The nanobody studied here covers a mostly helical patch on a putative structural protein from a viral metagenome. The patch mixes exposed hydrophobic side chains with charged ones, most of them positive.

Target sequence: MDVVKKMIRRHEEYRETVYLDTEEIPTGGWGHAFHVGSKLPMDIWEQIFEYDFNLHADEFCKFKERFHLNTNAARDAALIDMMFCMGASRLRKFVKMITALVLEDYQTAADEILDSDFGRTHKNRAAELAGIMRTGKL

Starting nanobody: QVQLQESGGGLVQAGGSLRLSCAASGNVSSILYMGWYRQAPGKEREFVAGIADDLTNYADSVKGRFTISRDNAKNTVYLQMNSLKPEDTAVYYCAARLLGEPPLYWGQGTQVTVSS

Predicted structure:
Amino acid sequence: MDVVKKMIRRHEEYRETVYLDTEEIPTGGWGHAFHVGSKLPMDIWEQIFEYDFNLHADEFCKFKERFHLNTNAARDAALIDMMFCMGASRLRKFVKMITALVLEDYQTAADEILDSDFGRTHKNRAAELAGIMRTGKL
Amino acid sequence: QVQLQESGGGLVQAGGSLRLSCAASGNVSSILYMGWYRQAPGKEREFVAGIADDLTNYADSVKGRFTISRDNAKNTVYLQMNSLKPEDTAVYYCAARLLGEPPLYWGQGTQVTVSS
């Protein structure tokens, strides 16, 4: 069985980047096709989640250090949630929120979460995160 | 603690330009934020512009006309004020926020007067 796996990996060639194959199907790794509606086991989805979470938590740690934020664990959780949703580049555009965080003005920071494209497109999620930001409690 | 030294205020005609400077000394390595605020007679002090790291923020009333910047040598911030209007007449204050010290430190203020 190991000889067969080695042969398949040689033929499929590893690709780190998802690409469209000749049939327009998103494909990656050793020939894995991501058809709309395709399924993977929970343990694989958990590994993907852990990868994504760690990536964005690391981005948040750098963000917090850069601006010298004095946010507590609950407010950090709200910001990590936003970072997970939009990434560091988009979060950096929240200039009024970030200024408020630096000034430890969490009421204004919460208001800016709501008064944003994120607040308009993710209404319930933004309301929850703004509440956490305002109170400093989960 | 820090000392903030403002300069560049004065009298200018409407439509003109003025550049304010704020030099910080003392515990400058702890400065997290520097900003410009202004107070017109009979009004509350209001935010004008601020800078934290490389991030700049402006009050809506000055956006597009005023630019905050920082010297690469650090510890001095500038406010370039273009297209000045009589309603920009105020005392302009420099402020700083230090790590571990929640209250802002304030400069003495510099008068800006815009004549019509």

All structures and binding effects are computed, and only experiments could confirm them. Residues are numbered sequentially along each chain, without an antibody numbering scheme.

At the start, the binder's CDR2 loop lies against the target's R66, F67, R92, V95, K96, I98 and V102. CDR1 touches target H68, T99 and L103, CDR3 reaches L103 and E104, and the binder's framework residue D60 pairs with target K96. Each variant changes the current lead, initially this starting nanobody, and is compared with it.

## Variant 1: Y33F/N57D

The binder's Y33, in CDR1, rests on target T99 and L103, while N57, in CDR2, lies against target K96. Y33F removes a hydroxyl and N57D adds a negative charge.

Predicted affinity increases, and this variant becomes the current lead. F33 keeps only the L103 contact. D57 forms a salt bridge with K96, hydrogen-bonds to T99 and also touches V95, while the binder's Y58 gains a backbone hydrogen bond to K96. Placing a carboxylate beside the lysine plausibly helps, though the two changes are not tested separately.

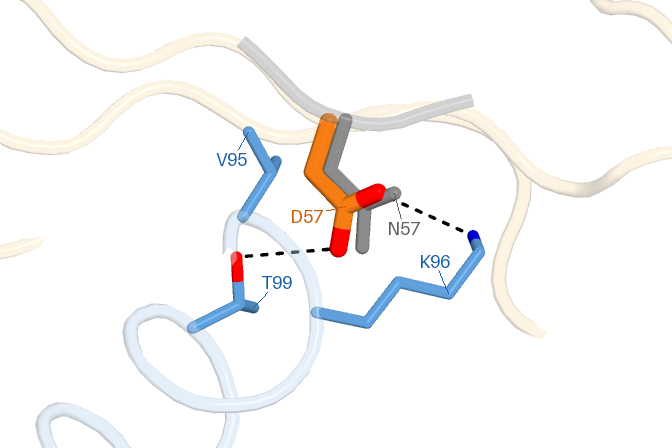
N57D beside target V95, K96 and T99, with the old side chain gray, the new one orange and target residues blue. Only one of the repeated predictions is pictured each time, with dashes for its possible hydrogen bonds; a bond that most other predictions lack is treated as absent in the text.

## Variant 2: F33L/D54Y

F33L replaces the binder's ring on target L103 with a smaller side chain. D54Y puts an aromatic residue where CDR2 forms a salt bridge with target R66.

The modelled interface deteriorates sharply. No reliable binding arrangement emerges, so new contacts cannot be read. Tyrosine cannot balance the arginine's charge, and leucine may cover L103 less well.

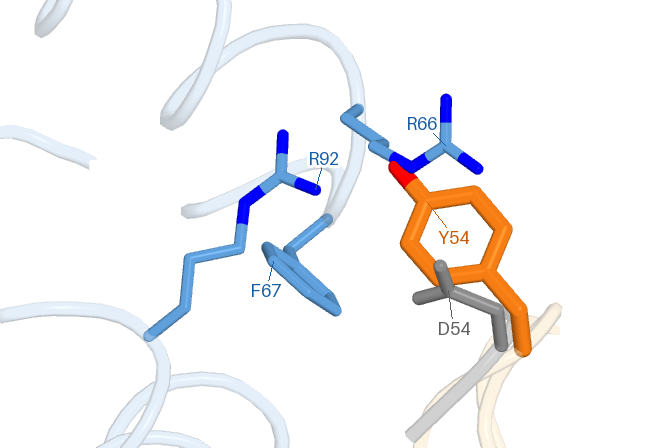
D54Y overlaid on the lead's pose, with target R66, F67 and R92.

## Variant 3: D53Y/D57L

Both changes remove acids from CDR2. Binder D53 pairs with target R66 and leans on F67, and binder D57 engages V95, K96 and T99.

Predicted affinity drops steeply, and the nanobody's placement becomes uncertain. Tyrosine and leucine offer nonpolar surface, but this probably cannot replace charge pairing with R66 and K96.

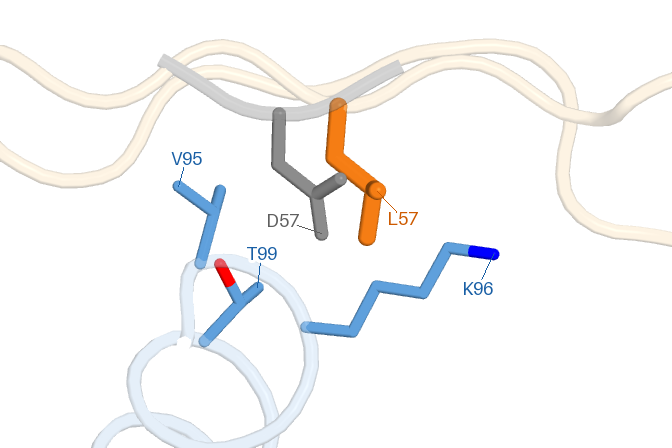
D57L with target V95, K96 and T99.

## Variant 4: D53K/Y58D

D53K reverses the binder's charge beside target R66. Y58D adds an acid at a CDR2 position that makes a backbone hydrogen bond to target K96.

The pair is expected to reduce affinity greatly, and the model finds no convincing pose. Repulsion between the new lysine and R66 is a likely cause. The effect of Y58D is harder to judge, since a backbone bond need not depend on the side chain.

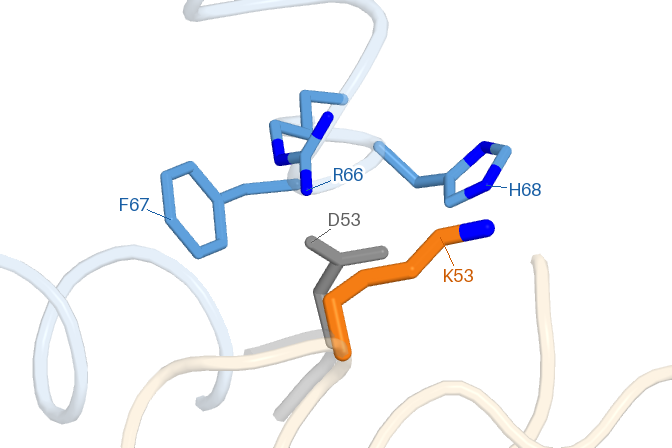
D53K superimposed on the lead's pose, near target R66, F67 and H68.

## Variant 5: L55I/R97Y

Binder L55, in CDR2, sits among target F67, V95 and I98. Binder R97, in CDR3, touches target L103, forms a salt bridge with E104 and hydrogen-bonds to the V102 backbone. They become isoleucine and tyrosine.

A large fall in predicted affinity follows, with no dependable pose. Tyrosine gives up the charge that complements E104. Isoleucine, although as hydrophobic as leucine, branches nearer the backbone and may fit differently.

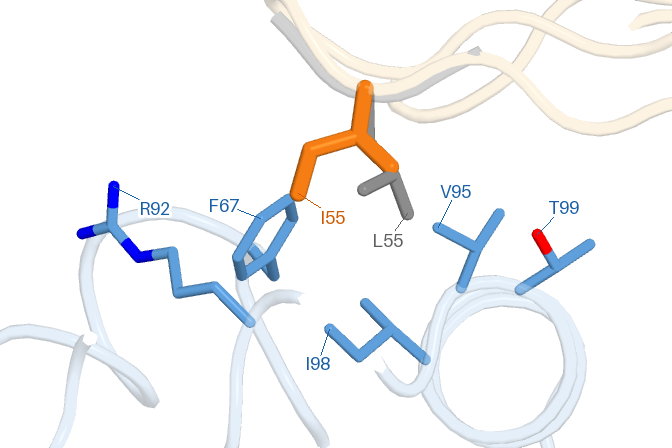
L55I placed on the lead's pose, among target F67, R92, V95, I98 and T99.

## Variant 6: L32T/D53A

L32T shortens the CDR1 side chain that touches target H68. D53A trims the binder's acid at R66 and F67 to a methyl group.

The modelled interface deteriorates greatly, leaving the docking unresolved. Alanine adds neither bulk nor repulsion, so simply losing the acid may be costly. Threonine could also fall short of H68.

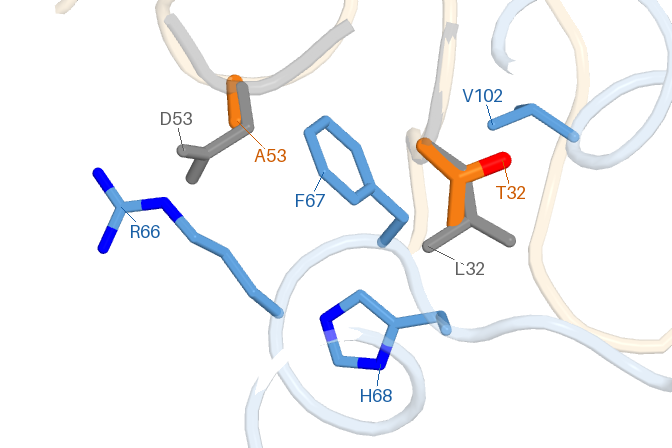
L32T/D53A overlaid on the lead's pose, with target R66, F67, H68 and V102.

## Variant 7: D54W/D57P

Tryptophan and proline replace the binder's aspartates that pair with target R66 and K96, respectively.

Predicted affinity decreases sharply, and no trustworthy complex is obtained. Neither replacement can form a salt bridge. Proline also restricts the backbone, which might disturb the neighbouring Y58's hydrogen bond to K96.

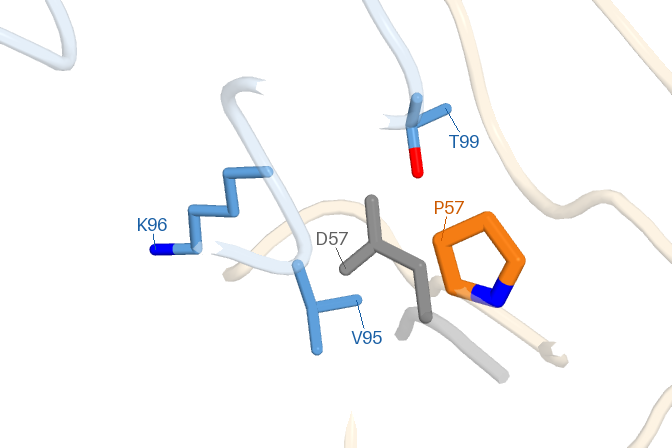
D57P with target V95, K96 and T99.

## Variant 8: F33Y/D54S

F33Y restores the binder's original tyrosine at target L103. D54S swaps an acid paired with target R66 for a small, neutral, polar residue.

This combination is expected to reduce affinity markedly, and its binding mode is undefined. Because the starting design docks with Y33, suspicion falls on the lost charge at 54, although that change is not isolated.

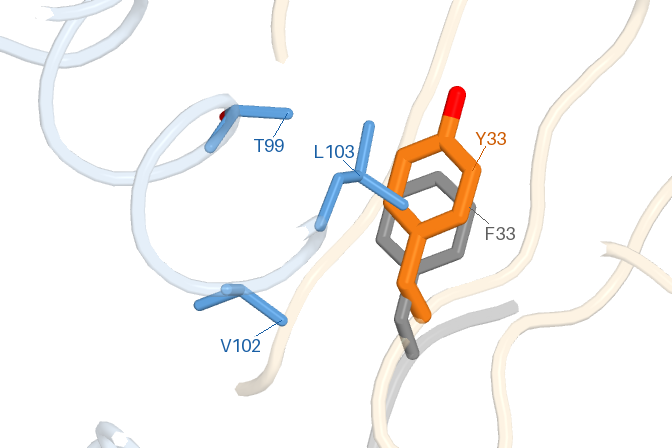
F33Y near target T99, V102 and L103.

## Variant 9: F33W/A52M

Both changes add bulk to the binder: at F33, which touches target L103, and at A52 in CDR2, which touches target V102.

Predicted affinity decreases, so the lead stays. W33 reaches both V102 and L103, M52 touches F67 as well as V102, and binder L99 meets target H68. However, binder D53 loses its packing against F67, and R97 its packing against E104. The larger side chains may displace their neighbours, showing that new contacts need not mean a better fit.

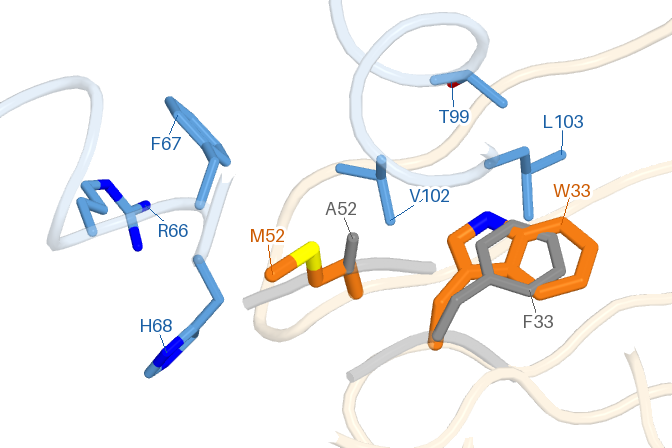
F33W/A52M with target R66, F67, H68, T99, V102 and L103.

## Variant 10: F33Y/L55R

Tyrosine again replaces the binder's F33 at target L103. This time it accompanies L55R, at the position surrounded by target F67, V95 and I98.

The modelled interface deteriorates severely, with no settled pose. Arginine is the more likely culprit, since it brings a positive charge into a hydrophobic site flanked by the target's own basic residues.

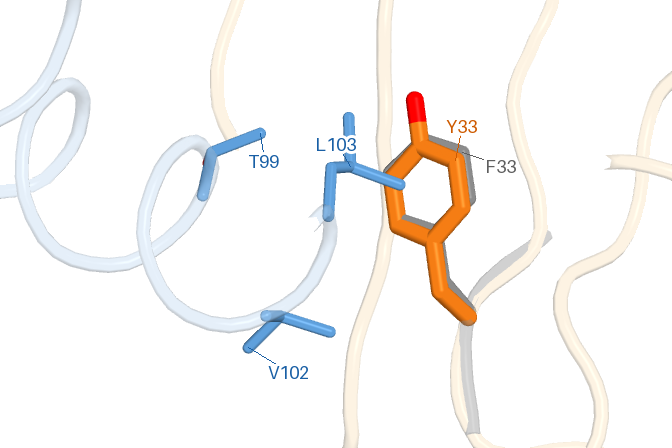
F33Y superimposed on the lead's pose, near target T99, V102 and L103.

## Variant 11: L32R/A52I

L32R puts a long, charged side chain where the binder touches target H68. A52I enlarges the small residue against target V102.

Predicted affinity falls far below the lead's, and the model cannot place the nanobody reliably. As with methionine in variant 9, position 52 may lack room for a larger residue. Arginine may also be unwelcome on an already positive surface.

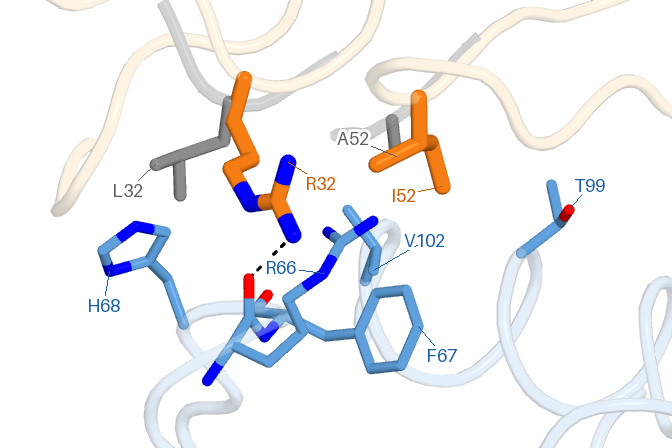
L32R/A52I with target R66, F67, H68, T99 and V102.

## Variant 12: F33V/R97G

F33V shrinks the binder's contact with target L103. R97G removes the side chain that reaches toward target V102, L103 and E104.

Together they are expected to reduce affinity substantially, and no clear pose remains. Both residues cover the same edge of the patch, so shortening them probably exposes L103 and leaves E104 without its partner.

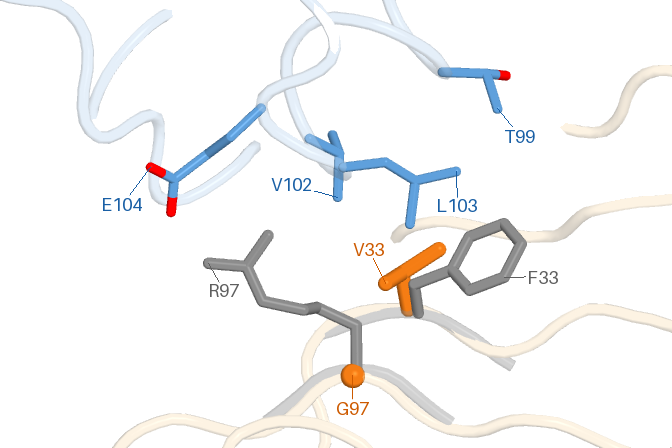
F33V/R97G placed on the lead's pose, with target T99, V102, L103 and E104.

## Variant 13: D53W/D54Q

The binder's adjacent aspartates both pair with target R66, and D53 also touches F67. Here they become tryptophan and glutamine.

The result is a steep decrease in predicted affinity and an uncertain pose. Tryptophan can in principle stack against arginine, and glutamine can hydrogen-bond to it, but these options apparently do not make up for the lost charges.

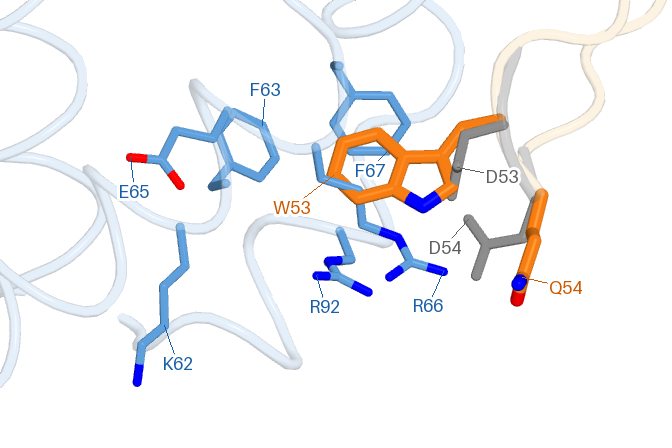
D53W/D54Q overlaid on the lead's pose, with target K62, F63, E65, R66, F67 and R92.

## Variant 14: D53Q/D54L

The same binder acids facing target R66 now become glutamine and leucine, a less bulky pair.

The modelled interface again deteriorates sharply, without a credible docking arrangement. That different neutral pairs fare alike suggests that missing charge matters more than the size of the replacements.

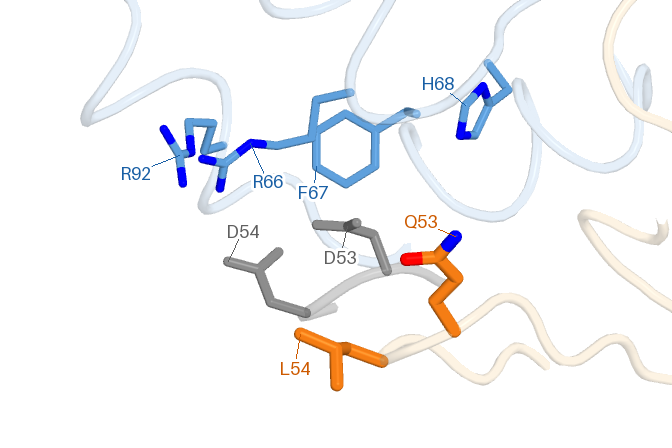
D53Q/D54L near target R66, F67, H68 and R92.

## Variant 15: L32M/L99I

L32M gives the binder a longer, more flexible side chain at target H68. L99I reshapes a CDR3 residue that has no consistent contact with the target.

These changes are expected to enhance affinity, and the variant becomes the current lead. M32 touches both H68 and V102, and I99 also meets H68. Binder F33 gains target V102 and framework F47 gains T99, while R97 loses its packing against L103. Fuller nonpolar coverage around H68 and V102, with the salt bridges preserved, probably explains the gain, though neither change can be credited alone.

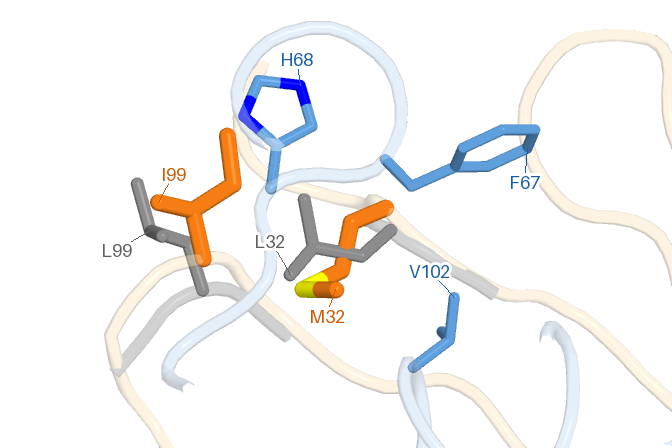
L32M/L99I with target F67, H68 and V102.

## Variant 16: D54Q/L55Y

In the current lead, binder D54 forms salt bridges with target R66 and R92, and L55 nestles against F67, R92, V95 and I98. D54Q removes the charge, and L55Y introduces a large ring.

Predicted affinity decreases greatly, and no reliable pose is found. Glutamine cannot pair ionically with the arginines, and tyrosine may be too large for the leucine's site.

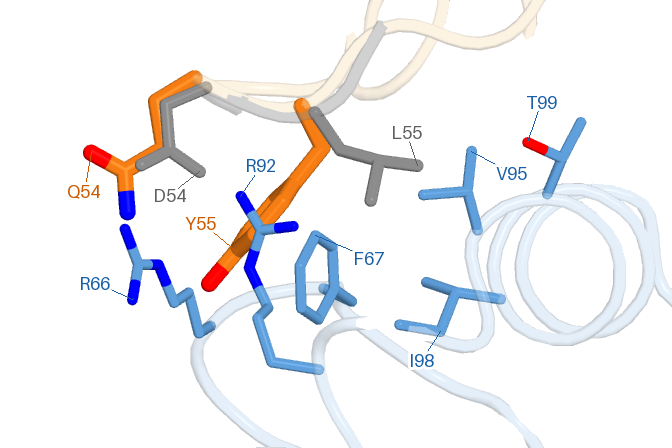
D54Q/L55Y superimposed on the lead's pose, with target R66, F67, R92, V95, I98 and T99.

## The resulting design

The best design is variant 15, which carries L32M/Y33F/N57D/L99I relative to the start. Its predicted affinity is far higher than the starting nanobody's, although the modelled interface is only moderately certain.

Final nanobody: QVQLQESGGGLVQAGGSLRLSCAASGNVSSIMFMGWYRQAPGKEREFVAGIADDLTDYADSVKGRFTISRDNAKNTVYLQMNSLKPEDTAVYYCAARLIGEPPLYWGQGTQVTVSS

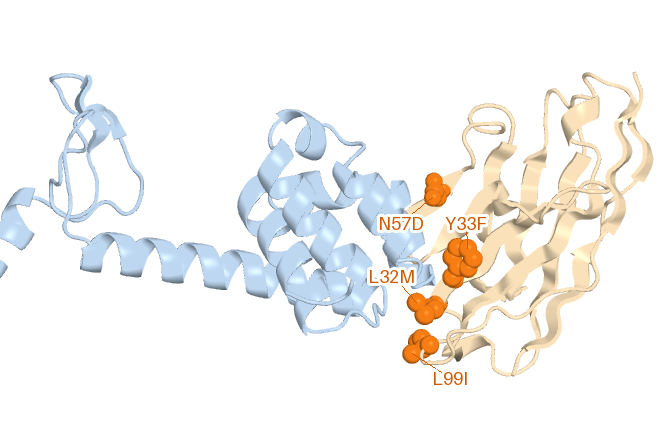
The whole final complex, with the target pale blue, the binder pale orange and side chains that differ from the start as orange spheres.

## What this target wants from a binder

The predictions favor an acidic CDR2 around a hydrophobic anchor. Binder D53 and D54 meet target R66, with D54 also reaching R92, while D57 and framework D60 meet K96. Between them, leucine at 55 fits against F67, V95 and I98. At the other edge, binder R97 supplies a positive charge for target E104 and a hydrogen bond to the V102 backbone.

Around target H68, V102 and L103, the models favor nonpolar side chains of suitable size: methionine at binder position 32, phenylalanine at 33, a small alanine at 52 and isoleucine at 99.

The predictions argue against removing or reversing the CDR2 charges, replacing L55 or R97, enlarging A52, shrinking F33, or putting polar residues at 32. Because every variant combines two changes, these preferences for individual positions remain inferences.